Student: The target is the 10 kDa chaperonin.

Target sequence: MKLEALFNAIIVKPIEAEEQQHGNIIVPDMGNDKNQTGEVISVGPGQSTITGEFIKTISKVGDVVVLPTQGFTKLPYEGEEYWVGPENQVLAKINK

Starting binder: SRLTLSPEQYQRVFNALMVLIILVVNARDLSPEARAEARERFREQYRERLPQYSAEDIREVARQLFEQLRRNYPDRAEPADEAERFIEAVLDGQ

Co-folded model of the target and the binder:
């Protein structure tokens, strides 16, 4: 994989909204903003704190996460669109 | 000191610069048009996320970020230099 996260970042491939919904649950309209679900495809190794301590990332490639409506940034790459942001801003991890 | 930022503000600035550096670095091997688009996204995000912070504080956080990048990822020094020059230009009003 050529797309790389650095520091404490993760890169997430969005899952389409209809794929995230189960059954006939209707998400209320909150403008154009919906929390998005995606699969983590790249994980940065970690970040040194201001005091020099290294904090390793805990996310794993393959994790399915719920993203906030703001705080992650679109990253276009090779005709696809990804989201990049710090791992600690993920709202939830979906376990099997 | 050089920074007036709290640790929480420091981390917010660090995270915003980090995301934008990732955009610039990953666009490096793409067409000139894709690279220009990534740089414009950086300017948008800078204006949106960082306007409440002084340029002096942002420069210092960027300096510390690039120091970590070069120290911990020595094989990425050239993309780091390129990204640092771009960020400095943006802070200078480019």
């Amino acid at each position: 994989m050529k797309l790389e996260a650095l520091f404490n970042a993760i890169i997430v491939k969005p899952i389409e909204a209809e794929e995230q919904q189960h059954g006939n649950i209707i998400v209320p309209d909150m403008g154009n903003d919906k929390n998005q679900t995606g699969e983590v495809i790249s994980v940065g190794p970690g970040q040194s704190t201001i005091t020099g301590e290294f904090i390793k990332t805990i996310s794993k490639v393959g994790d399915v996460v719920v993203l906030p409506t703001q705080g992650f940034t679109k990253l276009p790459y090779e005709g696809e669109e990804y989201w990049v942001g710090p791992e600690n801003q993920v709202l939830a991890k979906i376990n099997k | 000191s050089r920074l007036t930022l709290s640790p929480e503000q420091y981390q917010r600035v660090f995270n915003a610069l980090m995301v934008l550096i990732i955009l610039v670095v990953n666009a490096r091997d793409l067409s000139p048009e894709a690279r220009a688009e990534a740089r414009e996204r950086f300017r948008e995000q800078y204006r949106e996320r960082l306007p409440q912070y002084s340029a002096e504080d942002i420069r210092e956080v960027a300096r510390q970020l690039f120091e970590q990048l070069r120290r911990n990822y020595p094989d990425r020094a050239e993309p780091a230099d390129e990204a640092e020059r771009f960020i400095e230009a943006v802070l200078d009003g480019q």

Tutor: Every structure and outcome here is predicted by a model, not measured in an experiment.

Student: What does Q68V do in the binder's third helix?

Tutor: It ranks far worse than the start. Gln68 rests against the target's Phe7 and Ser48 and hydrogen-bonds to the Ser48 backbone. With valine, the model cannot place the binder reliably, perhaps because this short, branched side chain lacks both the reach and the polar group.

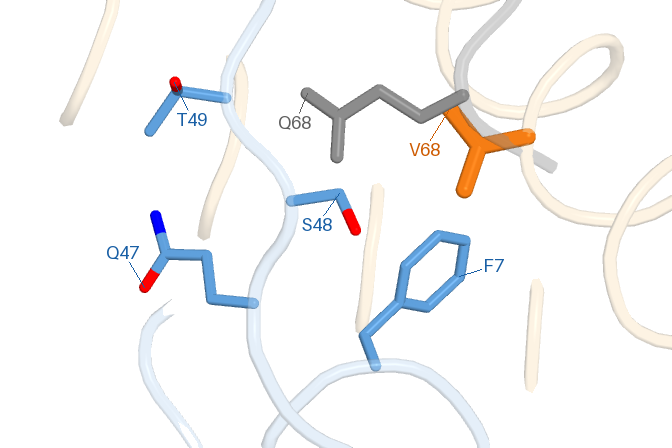
Q68V, with the old side chain gray, the new one orange, and target residues Phe7, Gln47, Ser48 and Thr49 blue. Only one of the repeated predictions is pictured each time, with dashes for its possible hydrogen bonds; the text follows the consensus of the predictions, so the two can differ.

Student: And L23K, in the first helix?

Tutor: Predicted affinity is much lower. Leu23 meets the target's Leu75, whereas the lysine design has no dependable binding arrangement. A charge is probably costly against that hydrocarbon surface.

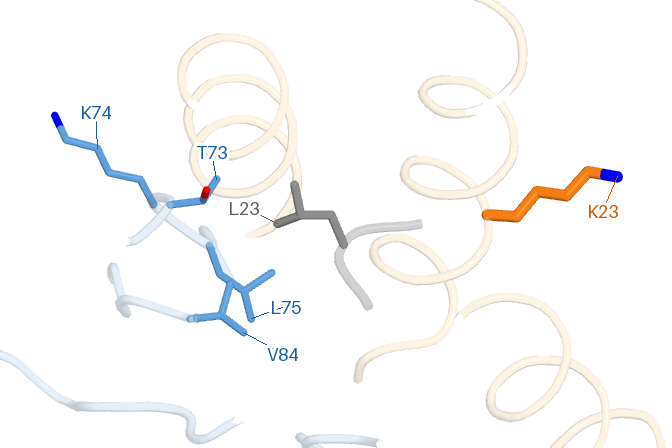
L23K laid onto the earlier design's pose, near target Thr73, Lys74, Leu75 and Val84.

Student: What about Y73F, in a loop?

Tutor: It ranks about the same, so the start remains the running best. Tyr73 touches the target's Leu6 and Pro45, and phenylalanine keeps only Pro45. The hydroxyl seems to add little in this design.

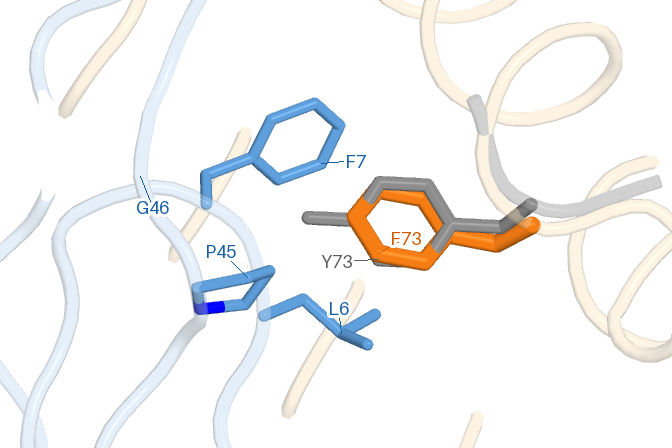
Y73F beside target Leu6, Phe7 and Pro45.

Student: How does I87L, in the fourth helix, fare?

Tutor: By the model, this design is more likely to bind, and it becomes the running best. Neither side chain makes lasting contact with the target. Elsewhere, the binder's Arg41 gains a contact with target Pro76. Leucine might adjust how the helices sit together, but the contacts do not establish a cause.

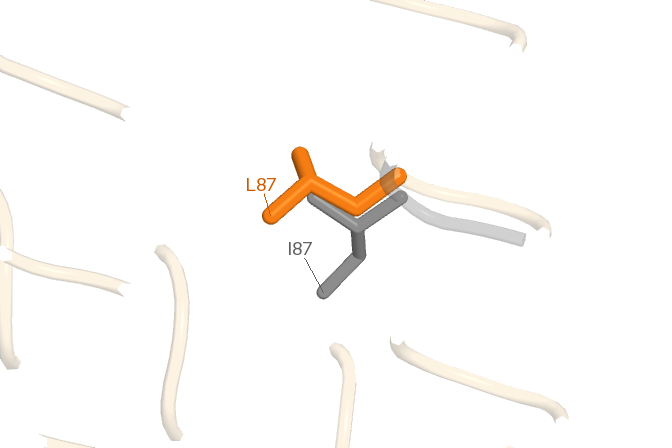
I87L, with no target residue close enough to draw.

Student: With Leu87 carried forward, what does F14L do in the first helix?

Tutor: It ranks worse. Phe14 lies against the target's Phe7 and Gln47, while leucine reaches only Gln47. The binder's Gln11 also loses its hydrogen bond to Gln47. A new contact between binder Leu69 and target Leu6 apparently cannot make up for the broad aromatic ring.

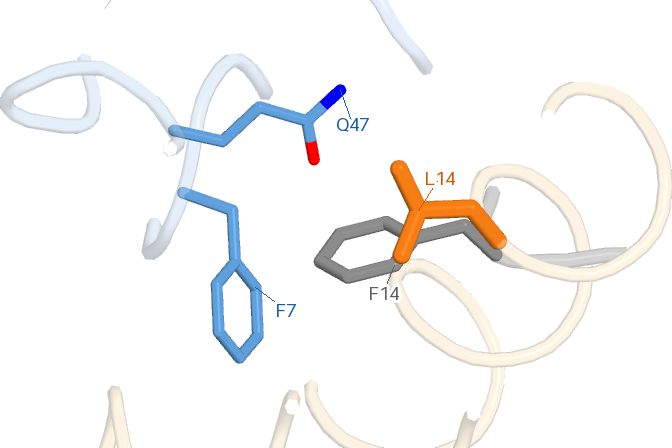
F14L with target Phe7 and Gln47.

Student: And Y10R, a turn earlier?

Tutor: The model finds that design far less likely to bind. Tyr10 covers the target's Ile50, and with arginine no convincing complex emerges. A flexible, charged chain is presumably a poor substitute for a ring on this nonpolar spot.

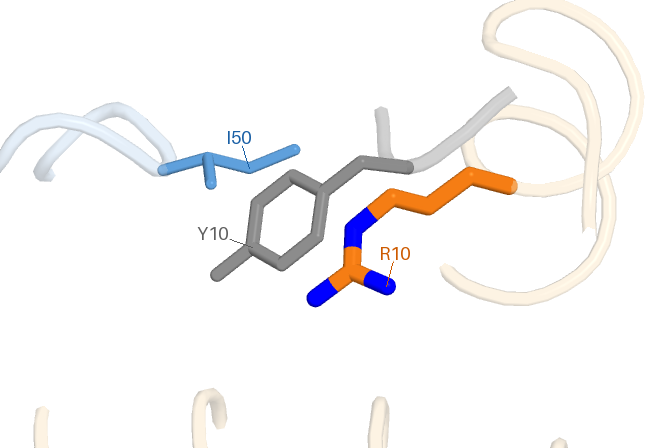
Y10R next to target Ile50.

Student: What happens with R49Y, in the second helix?

Tutor: Predicted affinity is far lower. Arg49 leans on the target's Gly71, but tyrosine finds no stable partner, and binder Arg41 loses its contact with target Pro76. The rigid ring may be unable to follow arginine's path to the target loop.

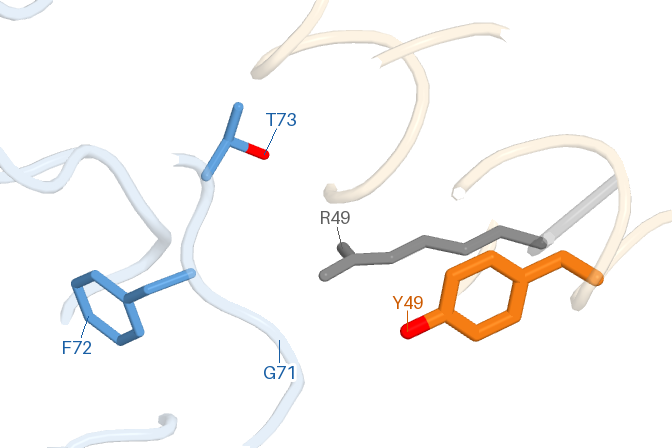
R49Y near target Gly71, Phe72 and Thr73.

Student: How about R41I, in the same helix?

Tutor: It ranks better and joins I87L in the running best. Isoleucine keeps arginine's contacts with the target's Lys74 and Pro76, and binder Glu37 now touches Pro76 too. A compact nonpolar side chain plausibly suits the proline ring and lysine's hydrocarbon stem, without putting a second positive charge there.

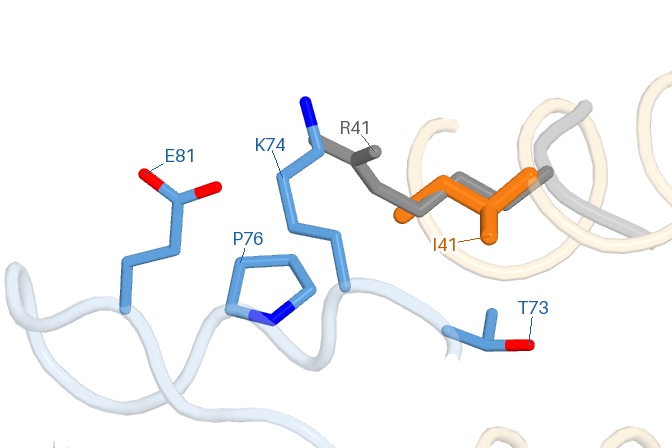
R41I among target Thr73, Lys74, Pro76 and Glu81.

Student: Back in the first helix, what does Q11F do?

Tutor: Predicted affinity is lower. Gln11 hydrogen-bonds to the target's Gln47, while phenylalanine makes no persistent contact, and binder Phe14 loses target Phe7. The binder's Asn26, Arg49 and Tyr73 gain contacts, but these seem not to offset the local losses.

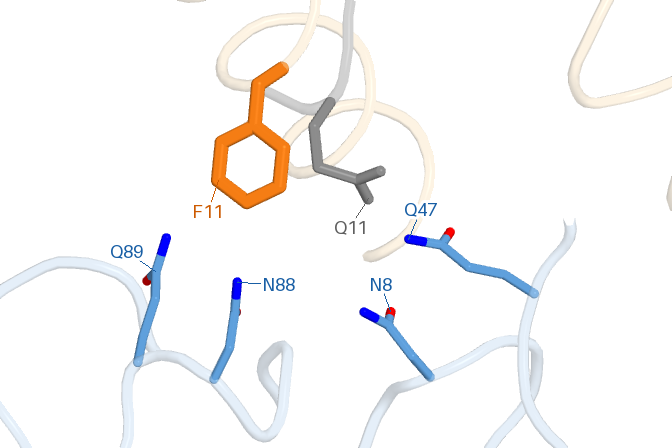
Q11F with target Asn8, Gln47, Asn88 and Gln89.

Student: And M18Q, further along that helix?

Tutor: The ranking is essentially unchanged, and methionine stays. Met18 spreads across the target's Phe7, Asn8, Ala9 and Pro86. Glutamine keeps Phe7 and hydrogen-bonds to Asn8, while binder Ile41 loses target Lys74. The new bond may roughly repay the lost packing.

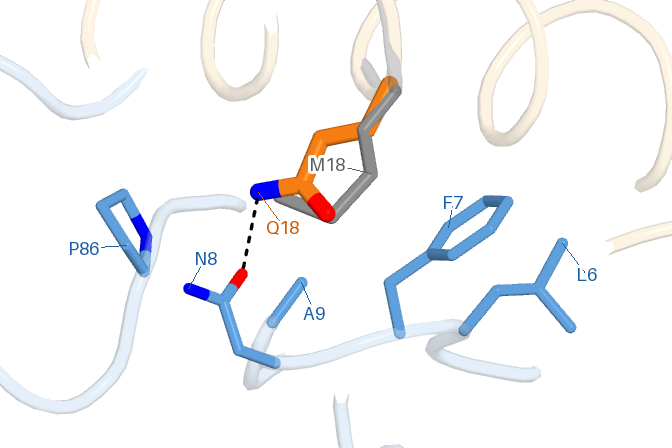
M18Q amid target Phe7, Asn8, Ala9 and Pro86.

Student: What about I22W, another turn along?

Tutor: That design ranks far worse. Ile22 nestles against the target's Leu6 and Val84, and with tryptophan the model settles on no clear docking. Both side chains are hydrophobic, so the likely trouble is bulk.

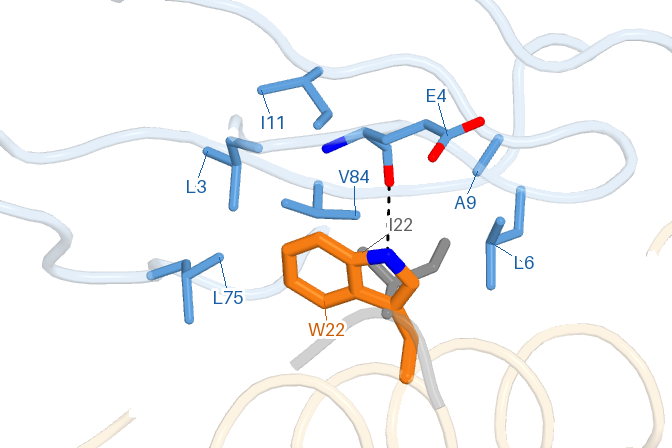
I22W surrounded by target residues including Leu6, Ile11, Leu75 and Val84.

Student: And I22A at the same position?

Tutor: It is also much less likely to bind, by the model, and its placement is uncertain. Alanine is probably too short to reach the target's Leu6 and Val84 as isoleucine does. Together with tryptophan, this suggests a space that needs filling without crowding.

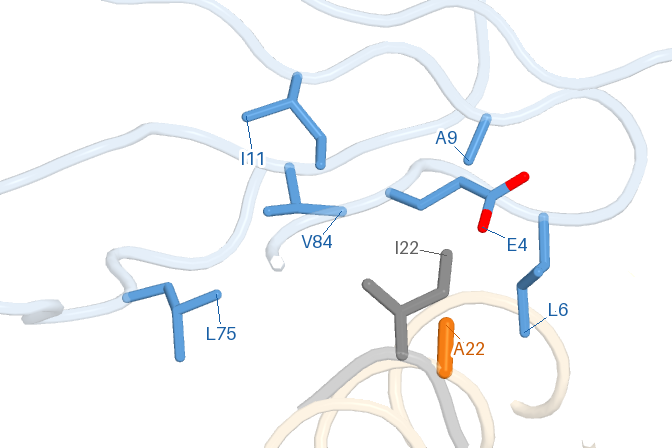
I22A facing target Leu6, Ala9, Ile11 and Val84.

Student: How does L3F, in the binder's opening loop, compare?

Tutor: Predicted affinity is about level, so the mutation is not kept. Leu3 only grazes the target's Ile50, and phenylalanine meets it more fully. Binder Arg49 also gains a hydrogen bond to target Thr73, and binder Tyr73 one to the target's Phe7 backbone. Added contacts need not improve a ranking.

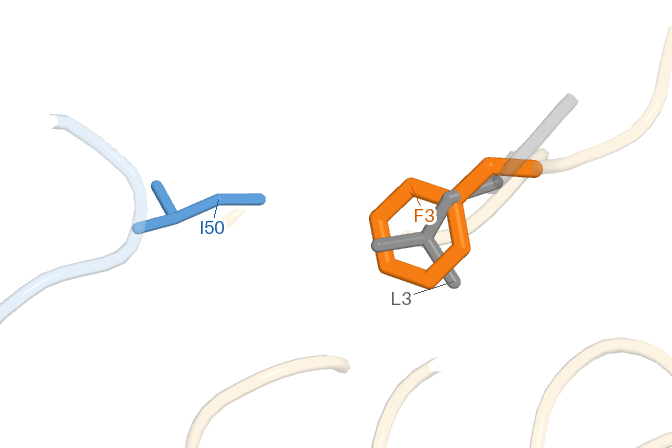
L3F alongside target Ile50.

Student: Returning to the first helix, what does I22E do?

Tutor: It ranks far below the running best, with no trustworthy pose. Glutamate is closer to isoleucine in size, but it would bring a charge against the target's Leu6 and Val84. This site appears to need nonpolar character as well as fit.

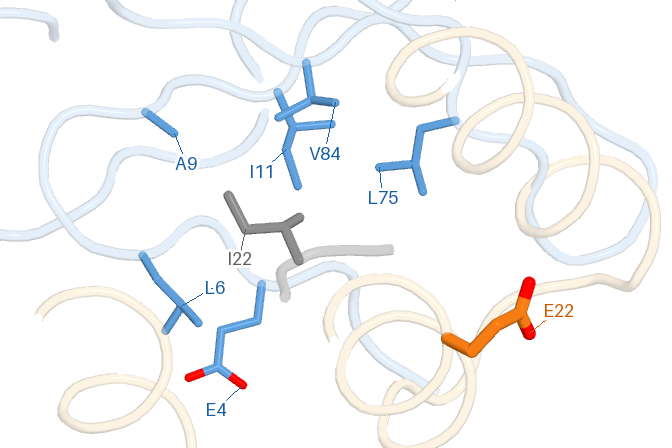
I22E laid onto the earlier design's pose, near target Leu6, Ile11, Leu75 and Val84.

Student: What about Q45E, in the second helix?

Tutor: Predicted affinity is higher, making this the running best. Glutamate keeps glutamine's hydrogen bond to the target's Thr73 and adds packing against it. Binder Arg28 gains a salt bridge with target Glu4, and binder Tyr73 bonds to the target's Phe7 backbone. A carboxylate may be the better partner for threonine's hydroxyl, though the changes elsewhere could contribute.

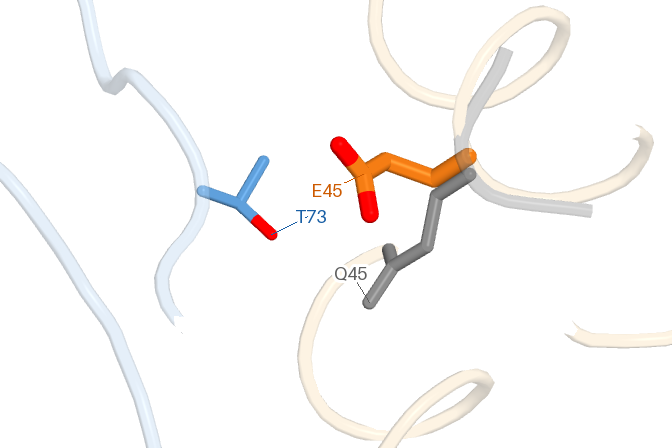
Q45E beside target Thr73.

Student: And N26R, in the first helix?

Tutor: By the model, binding becomes far less likely. Asn26 touches the target's Leu3 and hydrogen-bonds to the Glu4 backbone, whereas arginine leaves the binder without a reliable position. It is probably too long to reproduce that close fit.

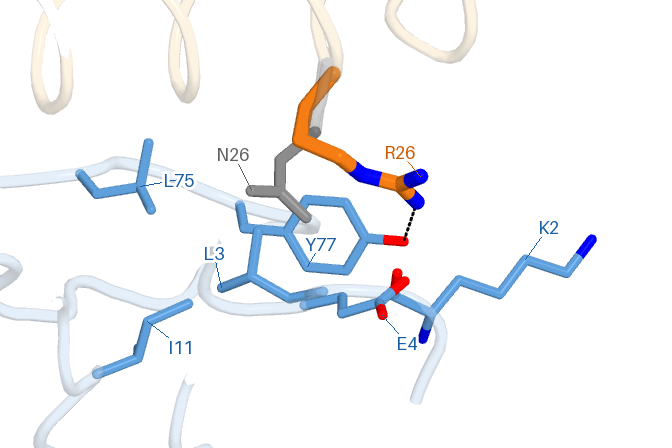
N26R near target Lys2, Leu3, Glu4 and Tyr77.

Student: Which design is best overall?

Tutor: The one carrying I87L, R41I and Q45E. It ranks far better than the start, and the model is confident in its interface.

Final binder: SRLTLSPEQYQRVFNALMVLIILVVNARDLSPEARAEAREIFREEYRERLPQYSAEDIREVARQLFEQLRRNYPDRAEPADEAERFLEAVLDGQ

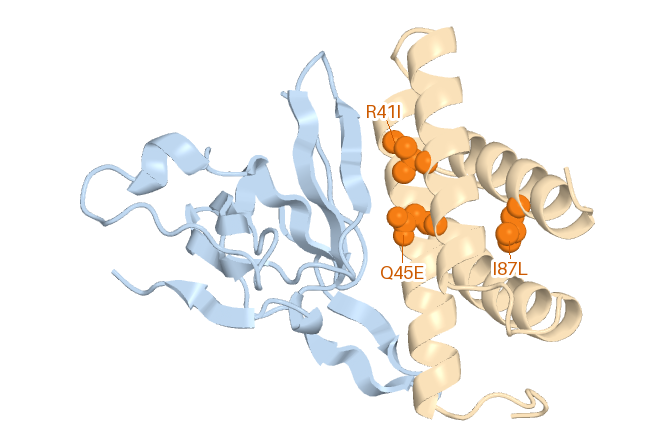
The final complex, with the target pale blue, the binder pale orange, and the side chains changed by I87L, R41I and Q45E as orange spheres.

Student: What does this target want from a binder?

Tutor: The predictions favor a first helix with a closely fitted, largely nonpolar face. That means aromatic rings at binder positions 10 and 14 for the target's Ile50 and Phe7, a medium hydrophobic side chain at 22 for its Leu6 and Val84, and leucine at 23 for its Leu75. Among these, the binder's Gln11 and Asn26 supply amides for hydrogen bonds to target Gln47 and the Glu4 backbone.

On the second helix, they favor isoleucine at 41 against the target's Lys74 and Pro76, glutamate at 45 for its Thr73, and arginine at 49, which in the final design bonds to both Thr73 and the Gly71 backbone. The binder's Leu87 seems to help indirectly. Its Gln68 is worth keeping over valine, although its starting contacts are not evident in the final interface. Positions 3, 18 and 73 tolerate the mutations tried.

The predictions argue against charges at binder positions 10, 22 and 23, a much larger or smaller side chain at 22, leucine in place of the ring at 14, arginine at 26, and aromatic replacements for the polar side chains at 11 and 49.